# Reshaping a minibinder, mutation by mutation

The binder covers a patch of its target where beta strands lie beside a hydrophobic stretch of helix and a loop offering hydrogen-bond partners. The target is a pyridoxamine 5'-phosphate oxidase family protein from Chloroflexota, and the binder has 63 residues. All structures and binding outcomes here are computed, not measured.

Target sequence: MSELRHGQARTMTQDEMQRFLKKCSYGRLGLTFQNESYVVPVSYGYSQGRILFHSVKQGKKVDFIKNNNRVCFEVDEFQKGWASVICHGTVSLREDVEAKKEFFDVLMVKSPSDEQLRRMGTSYIGIIQIEDMTGRYREDADPPL

Starting binder: MLSREEKIEKMKKLIRAFIDDLPGETQRKFFEAAAKDDEAALYRVAEYVAKYFGIEEALEQFK

The predicted pose of the binder on its target:
């Protein structure tokens, strides 16, 4: 059962992981509460060690976060090979204007005015502060290295 | 000052950021419009998103 193809998987450097997180826009948020696990897909933006996502204020994702802010975030892609990054960190649910502005900034979409953002009352911006991350990748190679 | 390509890219980013909170019919319209790079159809979806979440000023960059 240990027949993994070790010689074909490589560990990402910190710079590789940061570029990967910035390039991608869709991941999986892993949540736990009292030994129950829960995973949801999340569209996100990345900047400077933080993952930002939009959420409505109700639902199981928000309930889990309010009970345990320790999260896992996974991003992968499968093109001519595969790559994945797994992050661990803490999430805060923000609704202040500054968090909302940062959300639009990481999407590279011009933000509404501060006044309009104050009236955006049905939304949290989730901000994951990444505390550690690991990344791996493989590209099919011939010959093997 | 955005080019057509930039408007399409940014509208896709805006809509995707909220996609999981949109009705299924609106999600379907997004995927159809995005597959064709249909600027007018993408704008209509972005307009729905902006009205639904109260961020209509975000649409100005796409006009």
């Amino acid at each position: 059962m240990s027949e993994l193809r070790h010689g074909q998987a490589r560990t990402m450097t910190q710079d590789e992981m940061q570029r990967f997180l910035k390039k991608c826009s869709y991941g999986r948020l892993g949540l736990t509460f009292q030994n129950e696990s829960y995973v949801v897909p999340v569209s996100y933006g990345y900047s400077q060690g933080r993952i930002l996502f939009h959420s409505v204020k109700q639902g199981k994702k928000v309930d889990f976060i309010k009970n345990n802010n320790r999260v896992c975030f996974e991003v992968d892609e499968f093109q001519k090979g595969w790559a994945s990054v797994i992050c661990h960190g803490t999430v805060s649910l923000r609704e202040d204007v500054e968090a909302k502005k940062e959300f639009f900034d990481v999407l590279m979409v011009k933000s509404p005015s501060d006044e309009q953002l104050r009236r955006m009352g049905t939304s949290y911006i989730g901000i994951i502060q990444i505390e550690d991350m690991t990344g791996r990748y493989r590209e099919d190679a011939d010959p093997p290295l | 000052m955005l080019s057509r390509e930039e408007k399409i890219e940014k509208m896709k980013k805006l809509i995707r950021a909220f996609i999981d909170d949109l009705p299924g019919e609106t999600q379907r319209k997004f995927f159809e419009a995005a597959a064709k790079d249909d600027e007018a159809a993408l704008y209509r979806v972005a307009e729905y998103v902006a009205k639904y979440f109260g961020i209509e000023e975000a649409l100005e960059q796409f006009k």

At the outset, binder A17, F18 and I55 cover hydrophobic target side chains, while binder D21 and F53 meet target H54. Binder K10, E57 and Q61 hydrogen-bond to the target loop spanning M108 to S113. Each mutant is made from, and compared with, the best design so far, called the baseline.

## L14→I/E57→A

Before you order L14→I/E57→A, ask yourself: does it hurt binding?

Prediction: Yes, binding suffers badly.

No reliable bound arrangement emerges. In the baseline, E57 in binder helix 4 hydrogen-bonds to the side chain and backbone of target S113, which alanine's methyl group cannot do. Binder L14, in helix 1, only grazes target F104 and V109, making E57→A the likelier cause.

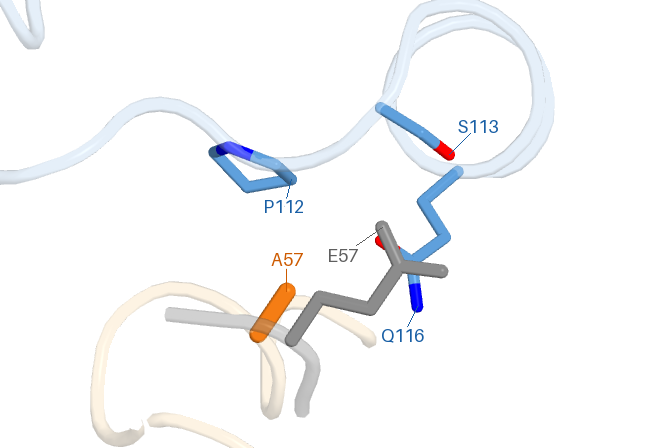
E57→A beside target P112, S113 and Q116, with the old side chain gray, the new one orange and target residues blue. Each close-up shows one of several predicted models, with close polar atoms joined by dashes; the text goes by what most predictions agree on, which may be fewer bonds.

## G54→H/F62→V

Which way, if any, does G54→H/F62→V move binding?

Prediction: Downward; binding deteriorates.

The new histidine in the binder's loop reaches target R119, while position 62 in helix 4 makes no lasting target contact either way. These contacts don't explain the decline, though losing a flexible glycine might strain the loop.

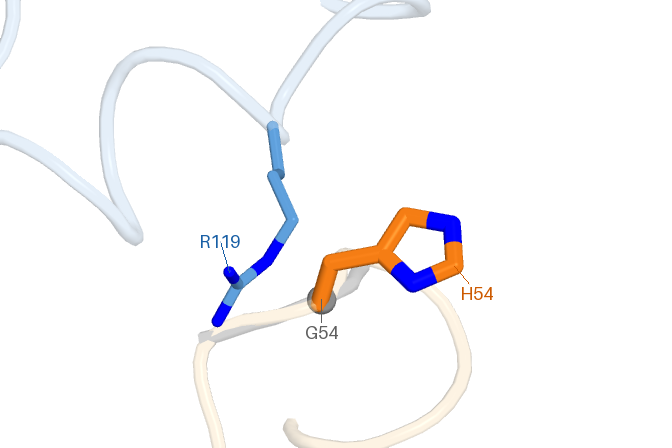
G54→H with target R119.

## L14→T/F53→Y

Weaker or stronger: the binder with L14→T/F53→Y?

Prediction: Weaker.

Y53 in binder helix 3 keeps target H54 and adds V56, while T14 only brushes target V109. Binder K10 and F18 gain packing, but D21 trades its hydrogen bond to target H54 for one to the V56 backbone. That trade, or a less hydrophobic position 14, may outweigh the gains.

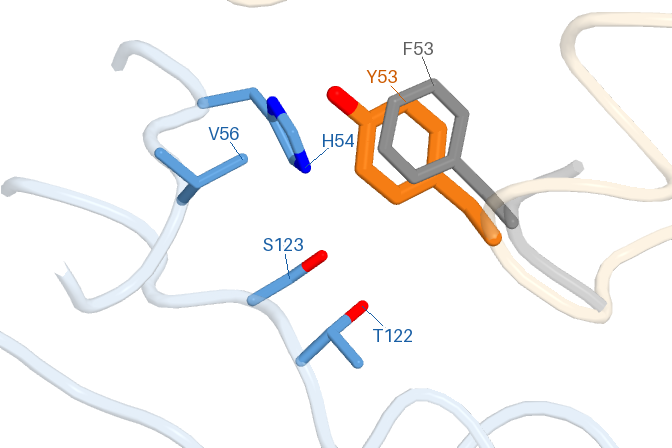
F53→Y with target H54, V56, T122 and S123.

## R16→L/E56→F

Does R16→L/E56→F damage binding?

Prediction: It does; binding suffers.

Binder positions 16 (helix 1) and 56 (helix 4) hydrogen-bond through their backbones to target S43 and Q116, respectively. These bonds survive, leaving the loss unexplained. Hydrophobic side chains may simply be unhelpful where they find nothing to cover.

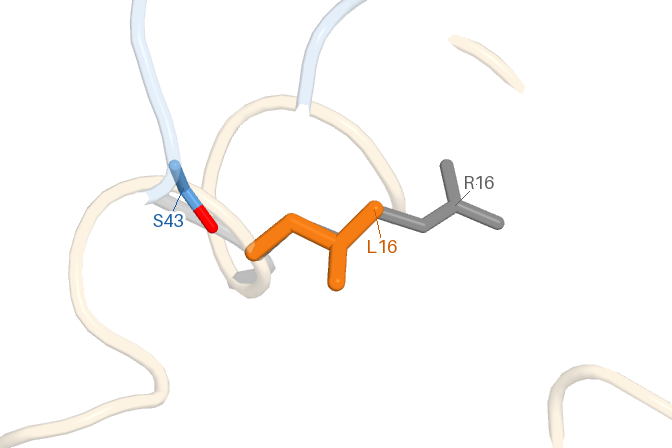
R16→L with target S43.

## F18→W/Q61→W

Suppose F18→W/Q61→W is on your order sheet: does it hurt binding?

Prediction: Yes, severely.

W18 in binder helix 1 retains target H54, F103 and M120 and adds F104. W61 in helix 4 lies against target V109 and K110 but loses glutamine's hydrogen bond to the K110 backbone. Despite further new contacts elsewhere, the bulky rings may fit poorly, or the lost bond may matter.

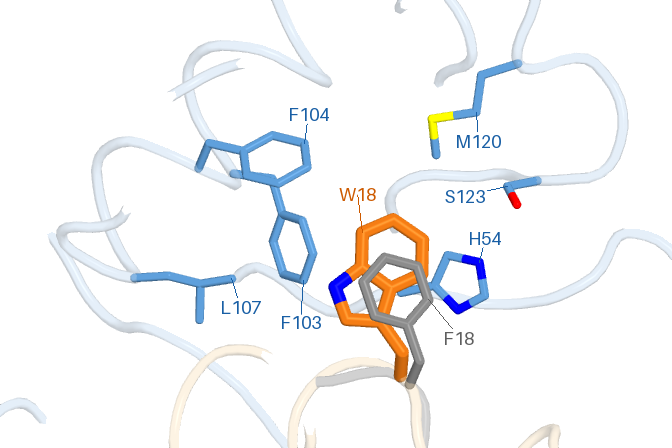
F18→W with target H54, F103, F104 and M120.

## K10→Q/R16→Q/Q61→H

In which direction, if any, does binding change with K10→Q/R16→Q/Q61→H?

Prediction: Downward; binding weakens.

Binder K10 in helix 1 and Q61 in helix 4 hydrogen-bond to the target backbone at M108 and K110, respectively, and neither replacement does. Binder Q16 adds a bond to target S43, apparently too little to offset a looser hold on the loop.

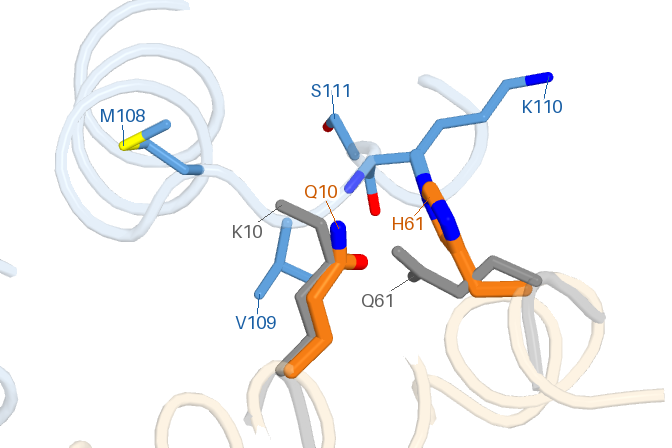
Q61→H and K10→Q with target M108, V109, K110 and S111.

## R16→L/E56→Y/E57→I

Is binding weaker or stronger with R16→L/E56→Y/E57→I?

Prediction: Much weaker.

This mutant cannot be placed on the target with confidence. Isoleucine lacks the carboxylate that binder E57 presents to target S113, a plausible cause, although the other mutations may contribute.

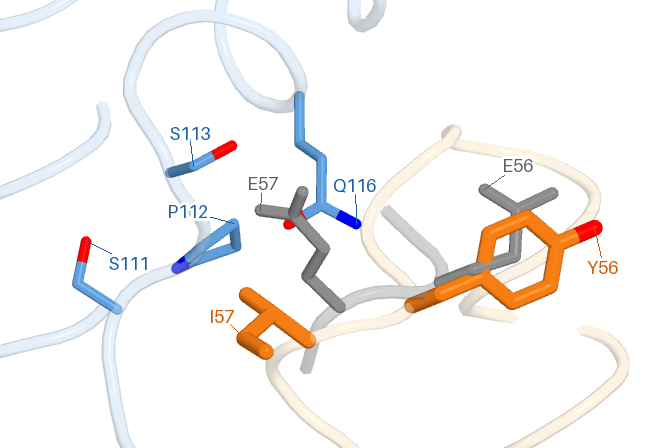
E57→I and E56→Y with target S111, P112, S113 and Q116.

## E56→K/E57→M

Would you judge E56→K/E57→M damaging to binding?

Prediction: It is; binding suffers greatly.

Again there is no dependable complex to inspect. Neighboring acids at the start of binder helix 4 disappear together. Methionine has roughly glutamate's reach but is a poor hydrogen-bond acceptor, so it probably cannot satisfy target S113.

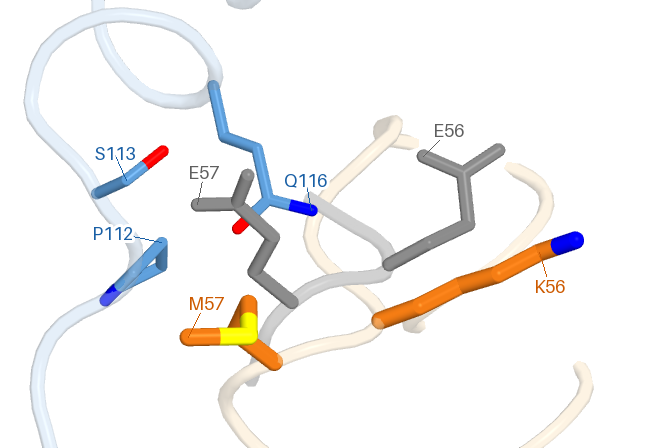
E57→M and E56→K with target P112, S113 and Q116.

## A17→D/I55→K

Before ordering A17→D/I55→K, should you expect it to hurt binding?

Prediction: Yes, by a wide margin.

In the baseline, A17 in binder helix 1 touches target F103 and L107, and binder loop residue I55 nestles among target F104, P112 and M120. The mutant has no convincing placement, plausibly because burying charges against these nonpolar groups is costly.

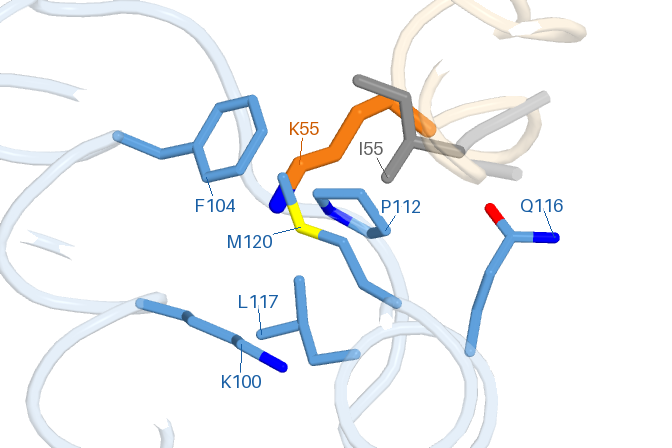
I55→K, overlaid on the baseline's pose, with target F104, P112 and M120.

## E56→D/E57→N

Does E56→D/E57→N send binding up, down or nowhere?

Prediction: Sharply down.

Binder N57 still rests against target P112 and Q116 but makes no hydrogen bonds to S113. Binder D56 loses its position's backbone bond to target Q116. Both side chains are polar but shorter than glutamate, suggesting that reach matters too.

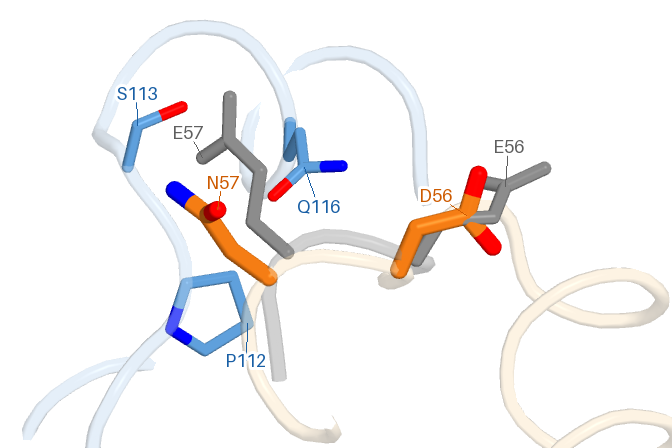
E57→N and E56→D with target P112, S113 and Q116.

## A17→G/A35→E

Weaker or stronger: the A17→G/A35→E mutant?

Prediction: Stronger.

Binder G17 only skims target H54, F103 and L107, but its helix neighbors L14 and F18 now press against target F104. Removing a methyl group may let helix 1 settle closer. E35 in binder helix 2, like the alanine before it, has no persistent target contact, yet cannot be ruled out as a contributor. Both mutations enter the baseline.

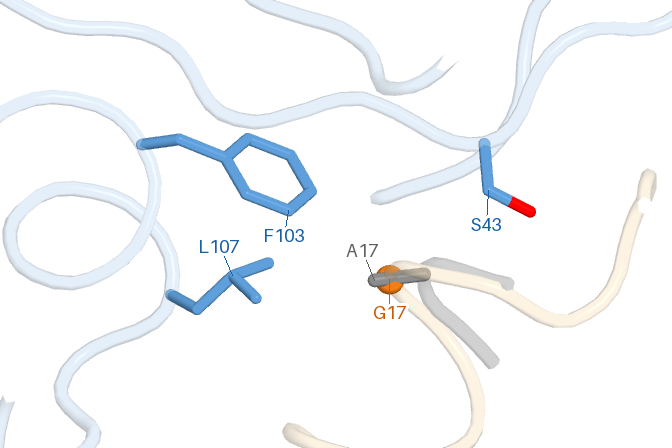
A17→G with target S43, F103 and L107.

## R16→Q/E57→M

Does R16→Q/E57→M harm binding?

Prediction: It does, and heavily.

Binder Q16 keeps the backbone bond to target S43. Binder M57 lies against target P112, S113 and Q116 and keeps its backbone bond to Q116, but the hydrogen bonds to S113 vanish. Packing alone seems a poor substitute for them.

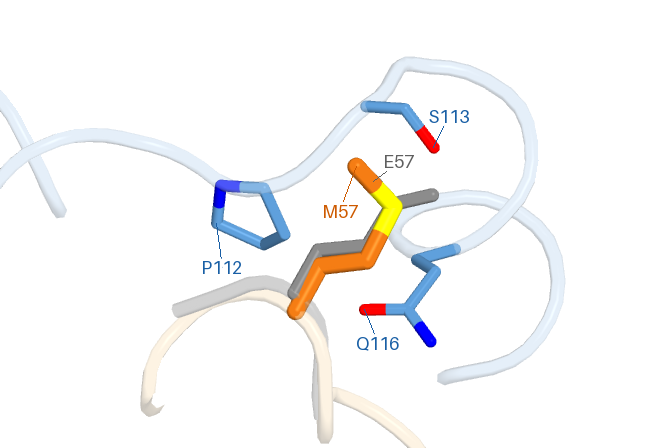
E57→M with target P112, S113 and Q116.

## D20→E/E57→K

Before D20→E/E57→K goes on the order sheet, does it hurt binding?

Prediction: Yes, binding falls steeply.

Binder loop residue D20 touches target V42 and bonds to the S43 backbone. The longer E20 adds packing against target P41 and S43 and a bond to the S43 side chain. Binder K57, however, retains only packing against target Q116. Its lost hydrogen bonds probably swamp any benefit from E20.

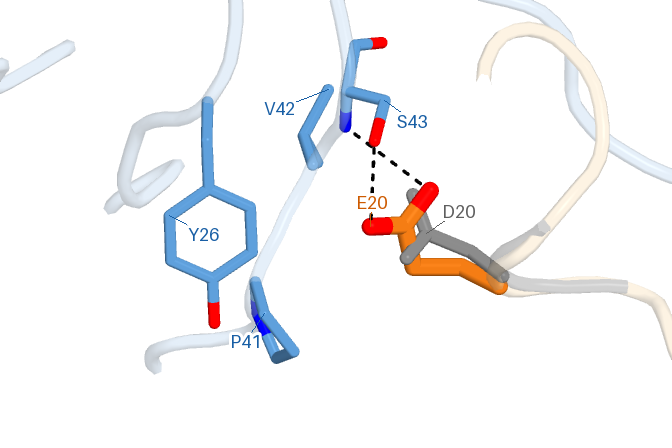
D20→E with target Y26, P41, V42 and S43.

## G17→N/F18→T

What direction, if any, does binding take with G17→N/F18→T?

Prediction: Far downward.

Binder N17 meets target S43, F103 and L107, but little T18 keeps only target H54, giving up F103, F104 and M120. Binder L14 also loses its packing, and D20 its bond to the target S43 backbone. Added bulk at 17 and a missing ring at 18 may together unseat helix 1.

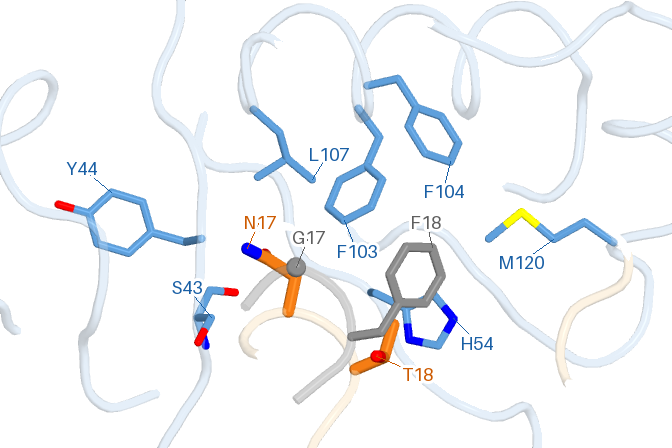
G17→N and F18→T with target S43, H54, F103, F104, L107 and M120.

## G17→M/F18→H/I55→V

Is the binder weaker or stronger with G17→M/F18→H/I55→V?

Prediction: Far weaker.

Without a trustworthy bound structure, we can only infer why. Methionine may crowd binder helix 1 against the target, and histidine is more polar than the phenylalanine it replaces beside target F103, F104 and M120. The share due to binder V55 cannot be separated here.

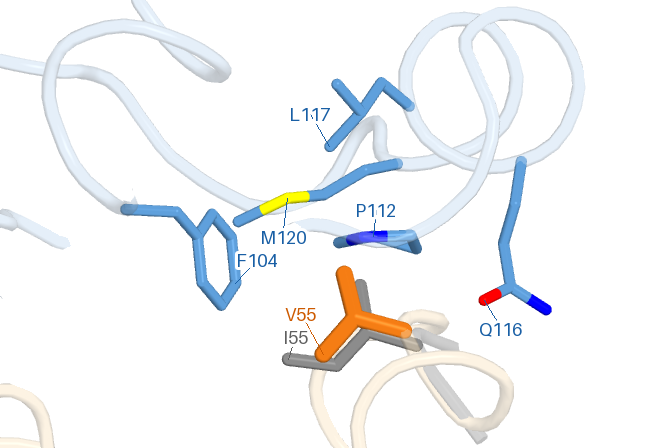
I55→V with target F104, P112, Q116, L117 and M120.

## K13→S/I55→V

Would you judge K13→S/I55→V damaging to binding?

Prediction: It isn't; binding improves.

K13 in binder helix 1 merely brushes target L107, M108 and V109, whereas the short S13 hydrogen-bonds to the L107 backbone. Binder V55 preserves isoleucine's contacts with target F104, P112 and M120. The new bond is an appealing explanation, but neither mutation is tested alone. Both join the baseline.

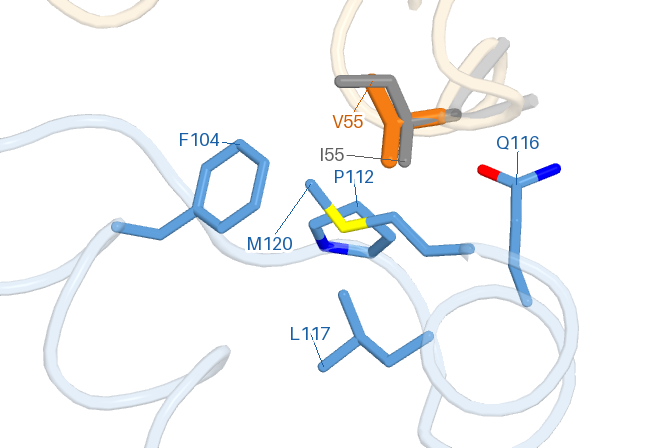
I55→V beside target F104, P112 and M120.

## P23→D/Y52→K/V55→F

Before you order P23→D/Y52→K/V55→F, ask again: does it hurt binding?

Prediction: No, it actually helps.

Binder F55 covers target F104 and M120 but gives up P112, and binder F18 loses target F104. Binder positions 23 (loop) and 52 (helix 3) have no lasting target contact before or after. The larger ring may fill the hydrophobic patch better, though the contacts don't establish why the mutant gains. All three mutations carry forward.

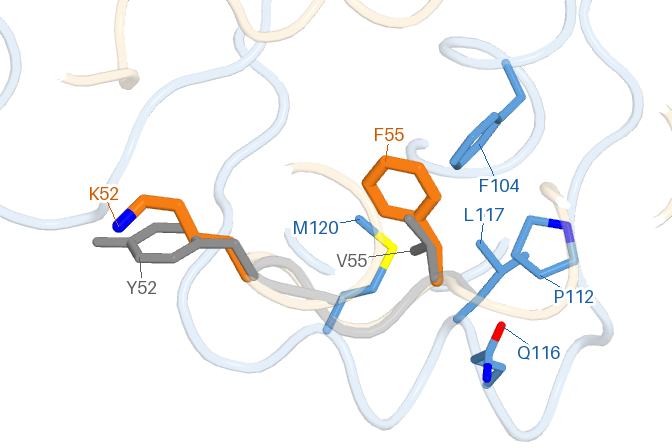
V55→F and Y52→K with target F104, P112 and M120.

## D21→L/A58→F

Which way, if any, does D21→L/A58→F move binding?

Prediction: Steeply downward.

In the binder's loop, L21 still touches target H54, S55 and V56 and adds S123, but loses aspartate's hydrogen bonds to H54 and the V56 backbone. In helix 4, lightly contacting A58 becomes a ring against target V109. The binder shifts, gaining bonds to target S25 and H54 while losing K10's bond to target M108 and L14's packing. Either mutation could drive this, and neither is kept.

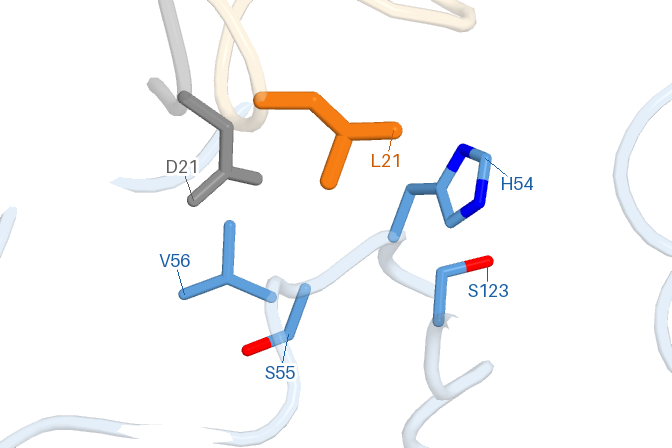
D21→L with target H54, S55, V56 and S123.

## The resulting binder

The best design carries K13→S/A17→G/P23→D/A35→E/Y52→K/I55→F. It is predicted to bind far better than the starting binder, with a confidently modelled interface.

Final sequence: MLSREEKIEKMKSLIRGFIDDLDGETQRKFFEAAEKDDEAALYRVAEYVAKKFGFEEALEQFK

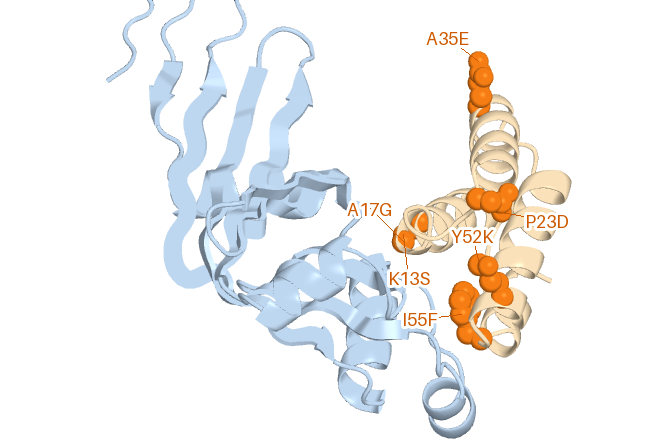
The final complex, with the target pale blue, the binder pale orange and side chains that differ from the start as orange spheres.

## What this target wants

The predictions favor a hydrophobic center: binder L14, F18 and F55 over target F103, F104, V109 and M120, with binder F53 against target H54. Isoleucine and valine also serve at binder position 55, while position 17 appears best kept tiny.

Around that center, they favor well-placed polar side chains. The strongest pattern is binder E57 bonding to target S113, since every mutant replacing it is predicted to bind far worse. Binder D20 and D21 supply carboxylates to target S43, H54 and V56, while binder K10, S13 and Q61 donate hydrogen bonds to the target backbone at M108, L107 and K110. Binder R16 and E56 contribute through their own backbones.

Because mutations always come in groups, these preferences remain inferences. On that footing, the predictions argue against burying charges in the center, shrinking or enlarging the ring at binder position 18, and trading the surrounding hydrogen bonds for hydrophobic bulk.